# Tuning a nanobody against a Parcubacteria KDO 8-phosphate phosphatase

The target is 3-deoxy-D-manno-octulosonate 8-phosphate phosphatase from the Parcubacteria group, possibly just one domain of it: MNAQLSTQDIQERLAKIKLLALDFDGIFTDGSVYVDENEKETVRCDRRDGLGFEMLRHAQIPACIISREPNPVVAARAKKLQLHYWQSVEKGNGKLDILTTHCQELGITVLEVAYMGDDINDLAILHAVGLAVTVPDGHPLVIQAAHHVTTKHGGRGAIREIIEALLIAQGFDLTKLVL

The starting binder is a nanobody (VHH), numbered sequentially along its chain: QVQLQESGGGLVQAGGSLRLSCAASGSIYYPIAMGWYRQAPGKEREFVAGIPWFGKTEYADSVKGRFTISRDNAKNTVYLQMNSLKPEDTAVYYCAVRASPRSGSSLSSPSSYDYWGQGTQVTVSS

Folding the sequences together gives this model.
């Protein structure tokens, strides 16, 4: 059974979102990693996401990263983008537990969260949130469970796409948020 | 580094009103919560009011119904509207900010706040 919503239903949910929470690998990146002989790992992120998060900050809509990835690139990217983050998150319901606690700190519920994830370890959190979002190259089970699939891929504009959709659904003028 | 500047303190007669404000500046991400504490001479610092980013406020029992906390997220500023002031409200009032996520959600625990202001004196005369 496909959980994808109509365009109108997606817009209605986006209008209620108070927090954008994101996985890192496959969302900020295309899931690829460059590994050298010294085991140094490097990832590629999309620079276009930076202005997207700036717009969210000016709109006073929090965003955060919740990742099982231990590599310091997560922290480095989060600091550059001024995002709160958790990495090395425990298996199972670890991501959902972190999200639930953060929602309590912010004064919201998980039903006011949009979450972007792409793999089966995200299914529990995707089932719990108010808007489950994935990317076109997400795992087939995640695509089936998501309310919305972006047009653009992870690491290639998917985050920027959802940020703009969220801001438009909430009545923001994108051109004023960048001034 | 986050800097907190309180303002709005002063001398007021019992039954009067004051409005405190506290602006947070510097390297601040979206502040998770903001709050007010106070300390009277010879007493421990005590919780007055707290407000998370999305506004489910908490108050100390001694100020409920008289004080209102609010925040302007665009300015990273927290306010305390103090009405029906009593001489026992006389204290130095401190602004506090939780700038980073933490385990636990108690707004009344001073250990849940990362940054503190210098304080502003409120004196309520009889």

The site on the target combines a helical stretch around H102, E105 and L106 with loop residues including K18, Q60, P62 and H84. The nanobody reaches it with all three CDRs. Every structure and every effect on binding here is computed, not measured.

Each candidate is built from, and compared with, the best design so far, which I call the parent.

## 1. Y30→R, I32→L, P101→D

The predicted consequence of Y30→R, I32→L and P101→D is greatly weakened binding, with no reliable pose. In the parent, Y30 and I32 of CDR1 and P101 of CDR3 together cover the target's P62, H84, W86, H102, E105 and L106. Putting charges on this ring-rich, partly hydrophobic surface is plausibly costly, though the three effects can't be separated.

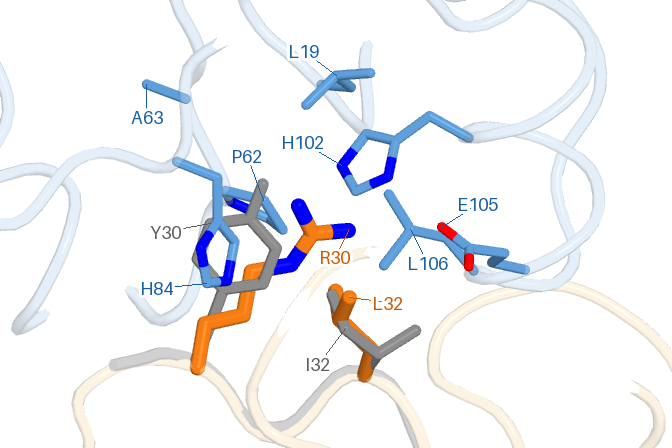
Y30→R and I32→L laid onto the parent's pose, with old side chains gray, new ones orange and target residues, including P62, H84, H102 and L106, blue. In every panel, a dashed line is a polar contact in that particular model; the description keeps to bonds found in a majority of the models.

## 2. Y29→N, A99→I

The Y29→N, A99→I variant is predicted to bind less tightly than the parent. Y29 in CDR1 hydrogen-bonds to the backbone of the target's A63 and rests against Q82 and L83, whereas the shorter asparagine only brushes that loop. CDR3 position 99 grazes target H84 with either side chain, and the binder's P101 loses target H102. The lost tyrosine reach is the likelier problem.

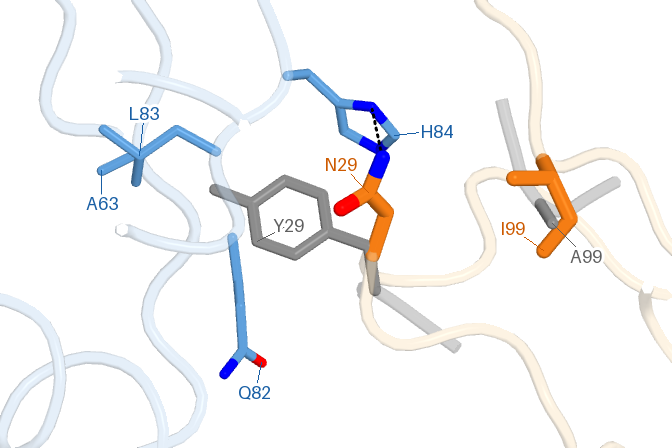
Y29→N and A99→I with target A63, Q82, L83 and H84.

## 3. W53→R, S100→P

Judged against the parent, the modelled hold of W53→R with S100→P is far looser, and no pose can be trusted. W53 in CDR2 normally covers the target's Q60, P62 and L106, while S100 hardly meets the target. Arginine may suit that greasy patch poorly, or proline may distort CDR3.

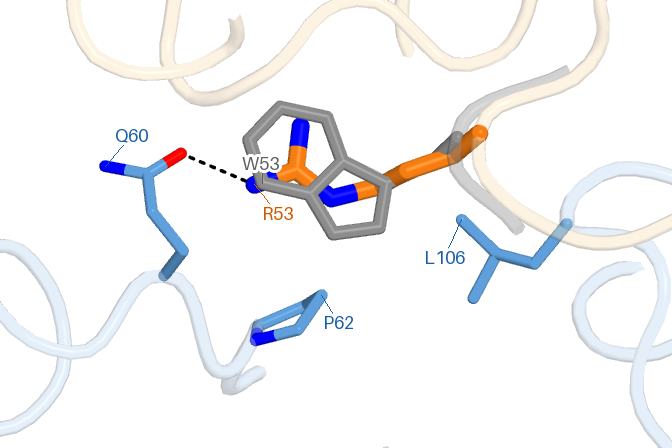
W53→R with target Q60, P62 and L106.

## 4. A99→Y, P101→N

A99→Y and P101→N together weaken predicted binding. Y99 gains a backbone hydrogen bond to the target's H84, and N101 bonds to target Y85 and W86. However, proline's packing against target H84 and H102 disappears, as do the binder's I32 contact with L106 and R102 bond to E105. The new hydrogen bonds apparently don't repay the lost fit.

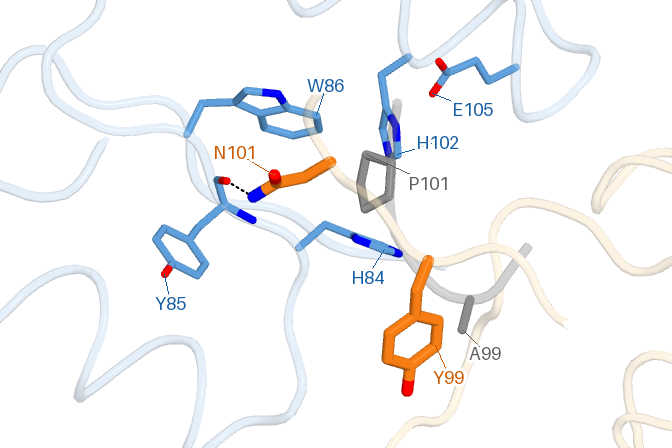
P101→N and A99→Y with target H84, Y85, W86, H102 and E105.

## 5. Y30→K, F54→L

The Y30→K, F54→L variant is expected to bind much less tightly and has no dependable pose. Two aromatic rings go at once: Y30, which hydrogen-bonds to the target's H84 and H102, and F54 of CDR2, which sits among target K18, P62, L106, G107 and I108. Leucine remains hydrophobic but may not fill that space. Either loss could be responsible.

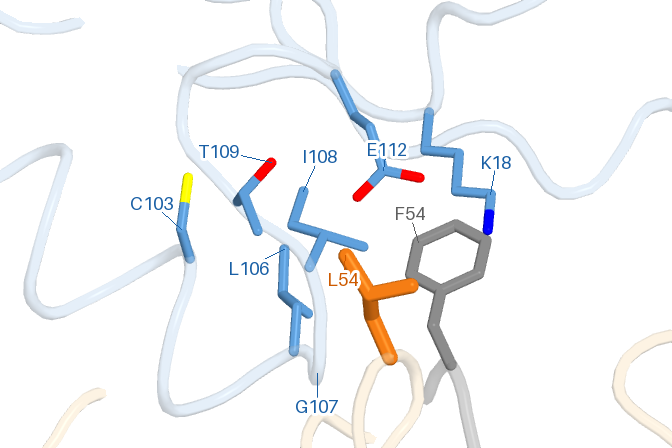
F54→L laid onto the parent's pose, with target K18, L106, G107 and I108.

## 6. P52→T, W53→L

With P52→T and W53→L, the predicted hold is firmer than the parent's. P52 in CDR2 touches only the target's L106; threonine keeps that contact, adds E105 and hydrogen-bonds to the L106 backbone. L53 gives up tryptophan's contacts with target Q60 but still covers P62 and L106. Adding a polar bond while keeping the hydrophobic cover may explain the gain. This becomes the parent.

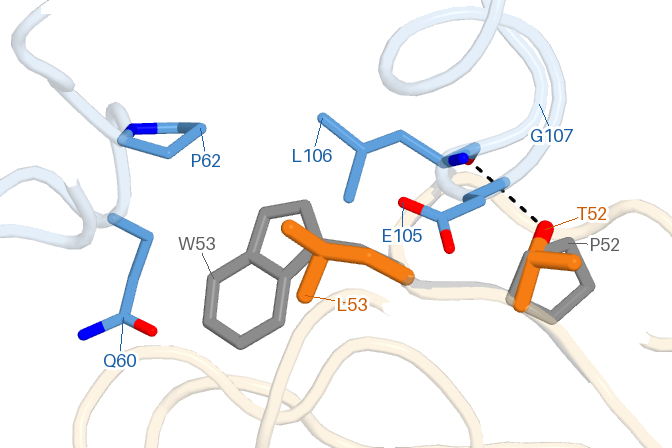
W53→L and P52→T with target Q60, P62, E105 and L106.

## 7. I32→S, K56→Y

The computed result of I32→S and K56→Y is much weaker binding, without a credible pose. I32 lies against the target's E105 and L106, while K56 in CDR2 only skims G107. A small, polar serine probably leaves that hydrophobic contact unfilled, although the new tyrosine could also interfere.

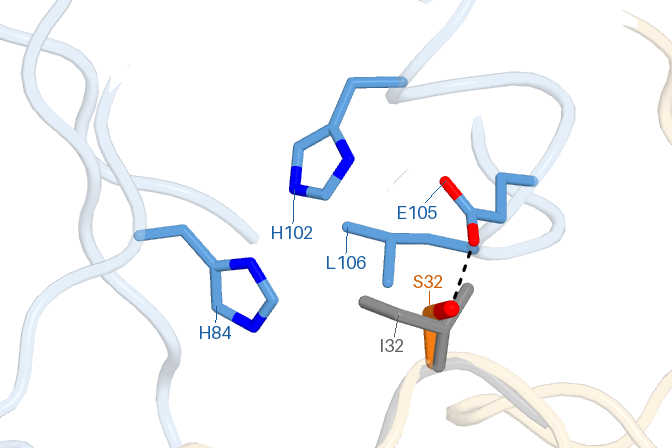
I32→S with target H84, H102, E105 and L106.

## 8. I32→F, F54→L

The I32→F, F54→L variant is predicted to bind far less tightly, again with no reliable placement. Both parent side chains touch the target's L106, and both replacements are still hydrophobic. That suggests shape matters around this leucine as well as greasiness.

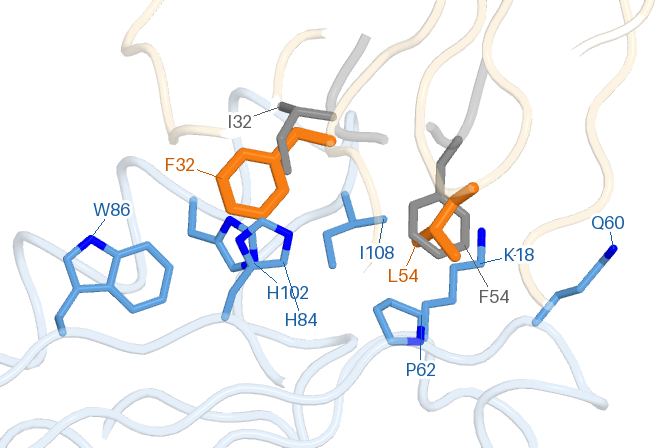
F54→L and I32→F with target K18, P62, H84, H102 and I108.

## 9. G104→S, S105→T

Against the parent, G104→S with S105→T gives a firmer modelled hold. CDR3 position 104 stays marginal, grazing the target's E105 instead of T101. S105 has no steady contact, but threonine, with its extra methyl group, settles against target Q104. That may extend the interface along the helix, and replacing glycine may steady the loop. Both mutations are carried forward.

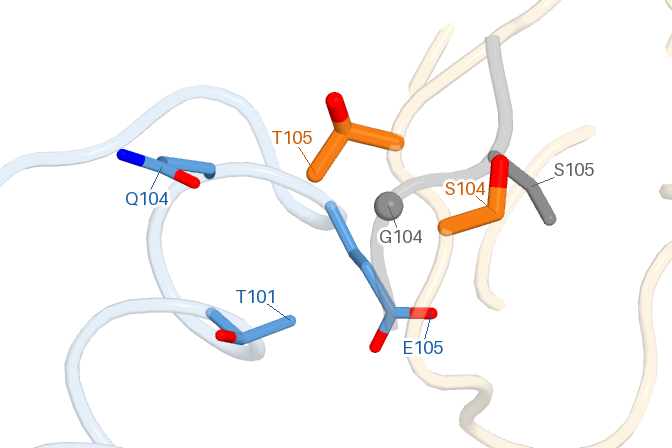
S105→T and G104→S, with the old binder laid onto the new pose near target T101, Q104 and E105.

## 10. A99→L, S112→N

A99→L and S112→N leave predicted binding about where it is. L99 makes a backbone hydrogen bond to the target's H84, which alanine only grazes, and the binder's I32 picks up target H102. CDR3 position 112 has no steady contact either way. The extra contacts bring no clear benefit, so the parent stays.

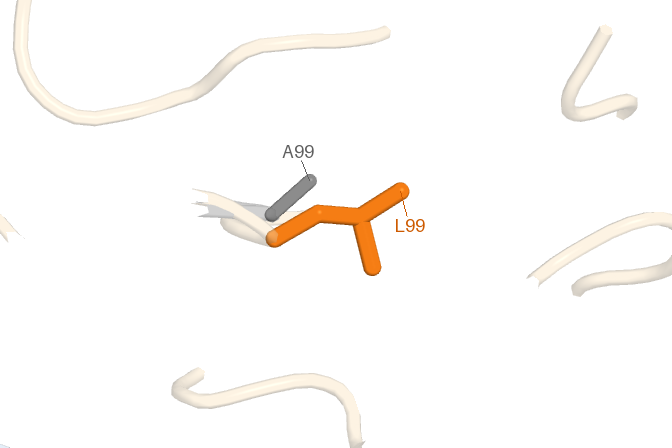
A99→L, with no target residue close enough to be drawn.

## 11. I32→F, S100→Q

The I32→F, S100→Q variant is expected to bind far less tightly. F32 keeps the target's L106 but trades E105 for H84 and H102, and the binder's P101 loses both histidines. Its L53 also leaves target P62, despite gains by T52 and T105. Q100 only brushes target E105. My reading is that the larger ring crowds out its neighbours.

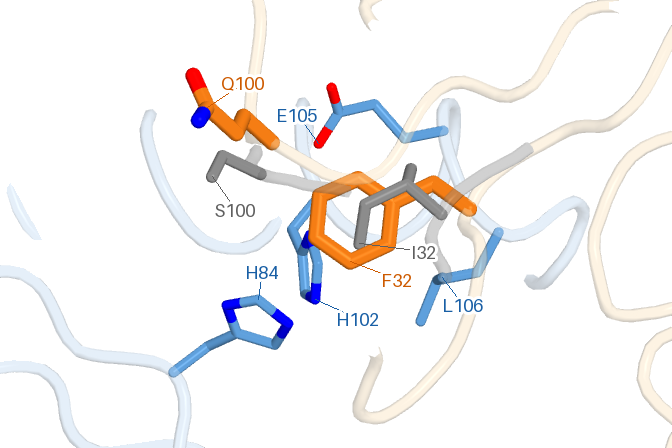
I32→F and S100→Q with target H84, H102, E105 and L106.

## 12. L53→I, F54→N, P101→L

Next to the parent, L53→I, F54→N and P101→L give a far looser predicted hold and no trustworthy pose. The mutations alter both CDR2's cover of the target's P62 and L106 and CDR3's fit against H84, W86 and H102. Polar asparagine seems a poor substitute for phenylalanine, but any of the three could contribute.

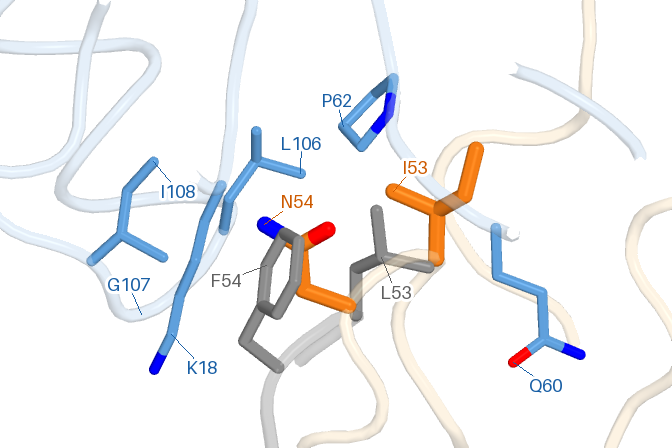
F54→N and L53→I with target K18, P62, L106 and I108.

## 13. Y29→T, Y30→T, R102→S

The predicted effect of Y29→T, Y30→T and R102→S is weakened binding. The CDR1 tyrosines span the target's R57, P62, Q82 to H84, H102 and L106, while the threonines just skim Q82 and Q60. Binder position 102 keeps its bond to target E105, which uses the backbone. The missing rings are therefore the likelier cause.

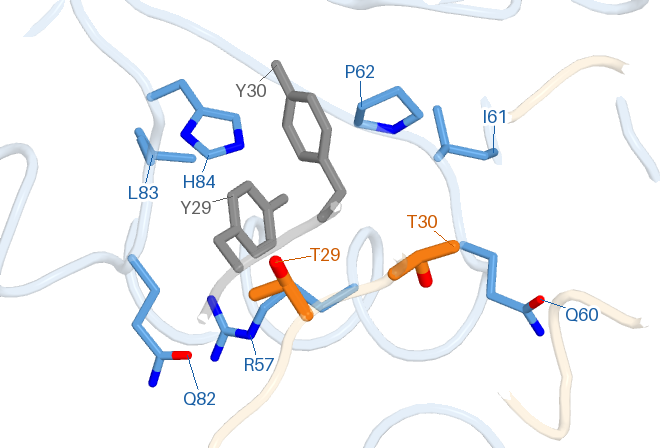
Y30→T and Y29→T with target R57, Q60, P62, Q82 and H84.

## 14. P31→I, A99→L, S100→Q

The P31→I, A99→L, S100→Q variant is predicted to bind more tightly. L99 again bonds through its backbone to the target's H84, Q100 grazes H84 and E105, and position 31 has no steady contact before or after. The binder's Y29 moves from target Q82 and L83 to I61 and P62, bonding to the I61 backbone, while Y30 loses its backbone bond to H84.

Removing proline may let CDR1 resettle, especially as A99→L brings no gain in candidate 10, but no mutation is isolated. All three enter the parent.

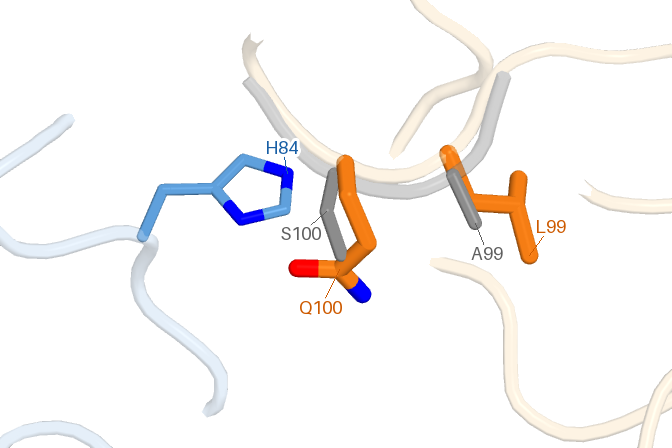
A99→L and S100→Q with target H84.

## 15. Y30→T, P101→E, T105→L

Compared with the parent, Y30→T, P101→E and T105→L loosen the computed hold. Of tyrosine's target partners, T30 retains only P62. E101 leaves target W86 and H102 for Q82 and a backbone bond to H84, and L105 loses Q104. The pose shifts, pulling the binder's Y29 off target R57 and I61. Y30 and P101 may be what keeps the binder in register.

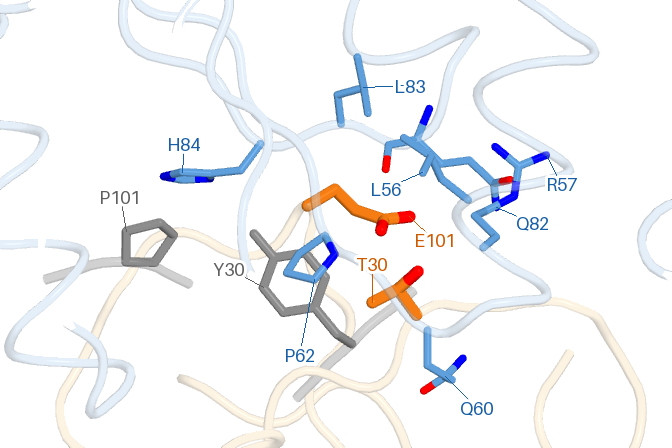
Y30→T and P101→E with target R57, P62, Q82 and H84.

## 16. L99→A, S104→G, T105→S

L99→A, S104→G and T105→S, all returns to starting residues, weaken predicted binding. Position 99 loses its backbone bond to the target's H84, G104 makes no steady contact, and position 105 touches target E105 instead of Q104. The binder's Y29 also slips off target I61. This supports the CDR3 changes as a group, without singling one out.

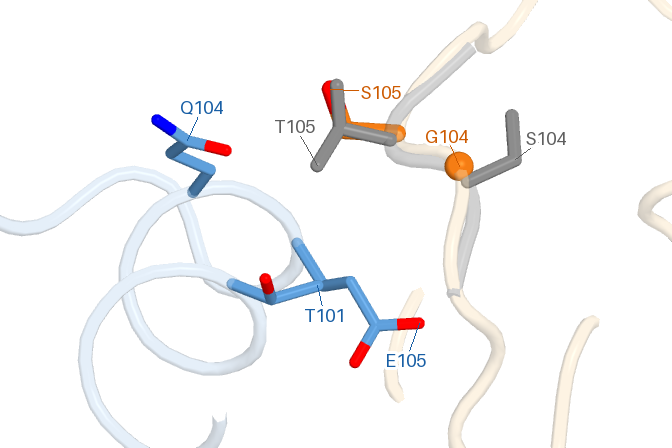
T105→S and S104→G with target T101, Q104 and E105.

## 17. L53→W, P101→Q

The L53→W, P101→Q variant is modelled as binding far less tightly. W53 regains the target's Q60. Q101 keeps target W86 and reaches I98, T101 and E105, but abandons H84 and H102, and the binder's Y29 loses its bond to target A63. Since the starting design accommodates tryptophan, I suspect the loss of proline more, though both may matter.

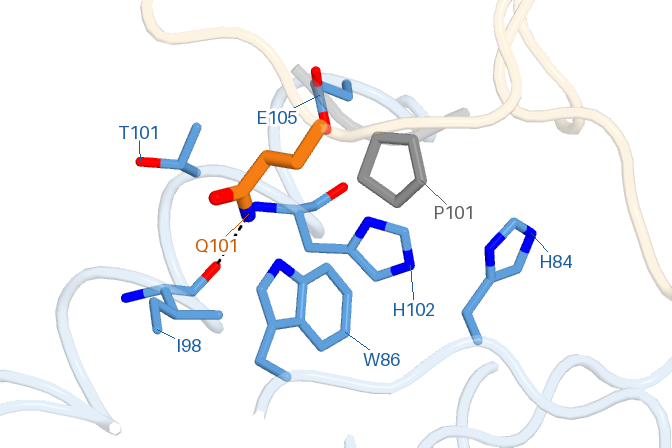
P101→Q with target H84, W86, I98, T101, H102 and E105.

## 18. Y29→F, I32→W

Judged against the parent, the expected hold of Y29→F with I32→W is far looser, with no convincing pose. Y29 bonds to the backbone of the target's I61 and A63, and phenylalanine lacks its hydroxyl. Tryptophan is probably too bulky for isoleucine's place against target H102, E105 and L106. Either change could be to blame.

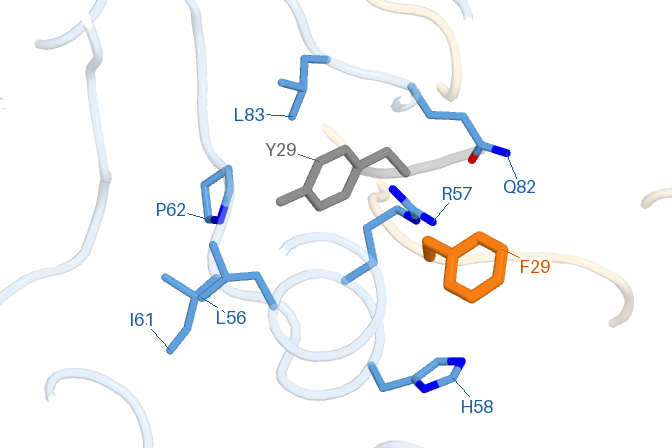
Y29→F with target R57, I61, P62, Q82 and L83.

## What this target wants from a binder

The best design overall is candidate 14: QVQLQESGGGLVQAGGSLRLSCAASGSIYYIIAMGWYRQAPGKEREFVAGITLFGKTEYADSVKGRFTISRDNAKNTVYLQMNSLKPEDTAVYYCAVRLQPRSSTSLSSPSSYDYWGQGTQVTVSS

It carries P31→I, P52→T, W53→L, A99→L, S100→Q, G104→S and S105→T. Its predicted binding is far better than the starting design's, and its modelled interface is a confident one.

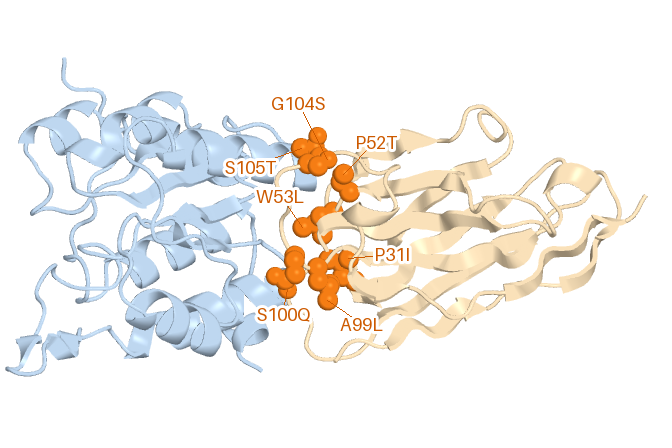
The final complex, with the target pale blue, the binder pale orange and side chains that differ from the start as orange spheres.

The predictions favor close hydrophobic cover of the target's P62 and L106, supplied by the binder's Y30, I32, L53 and F54. They favor tyrosines at 29 and 30, which pair broad packing with hydrogen bonds to the target's I61 and A63 backbone and to H102, and a compact proline at 101 against target H84, W86 and H102.

Around that core, the favored binder has a small hydrogen-bonding threonine at 52, leucine at 99 with its backbone bonded to target H84, and threonine at 105 beside target Q104. Its R98, never varied, forms a salt bridge with target E105.

The predictions argue against charges at binder positions 30, 53 and 101, shrinking the aromatics at 29, 30 and 54, and resizing or reshaping I32. Every candidate that replaces Y29, Y30, I32, F54 or P101 fares worse, even when it adds hydrogen bonds, though each also carries other mutations. The predicted gains come from keeping those five and adjusting the residues around them.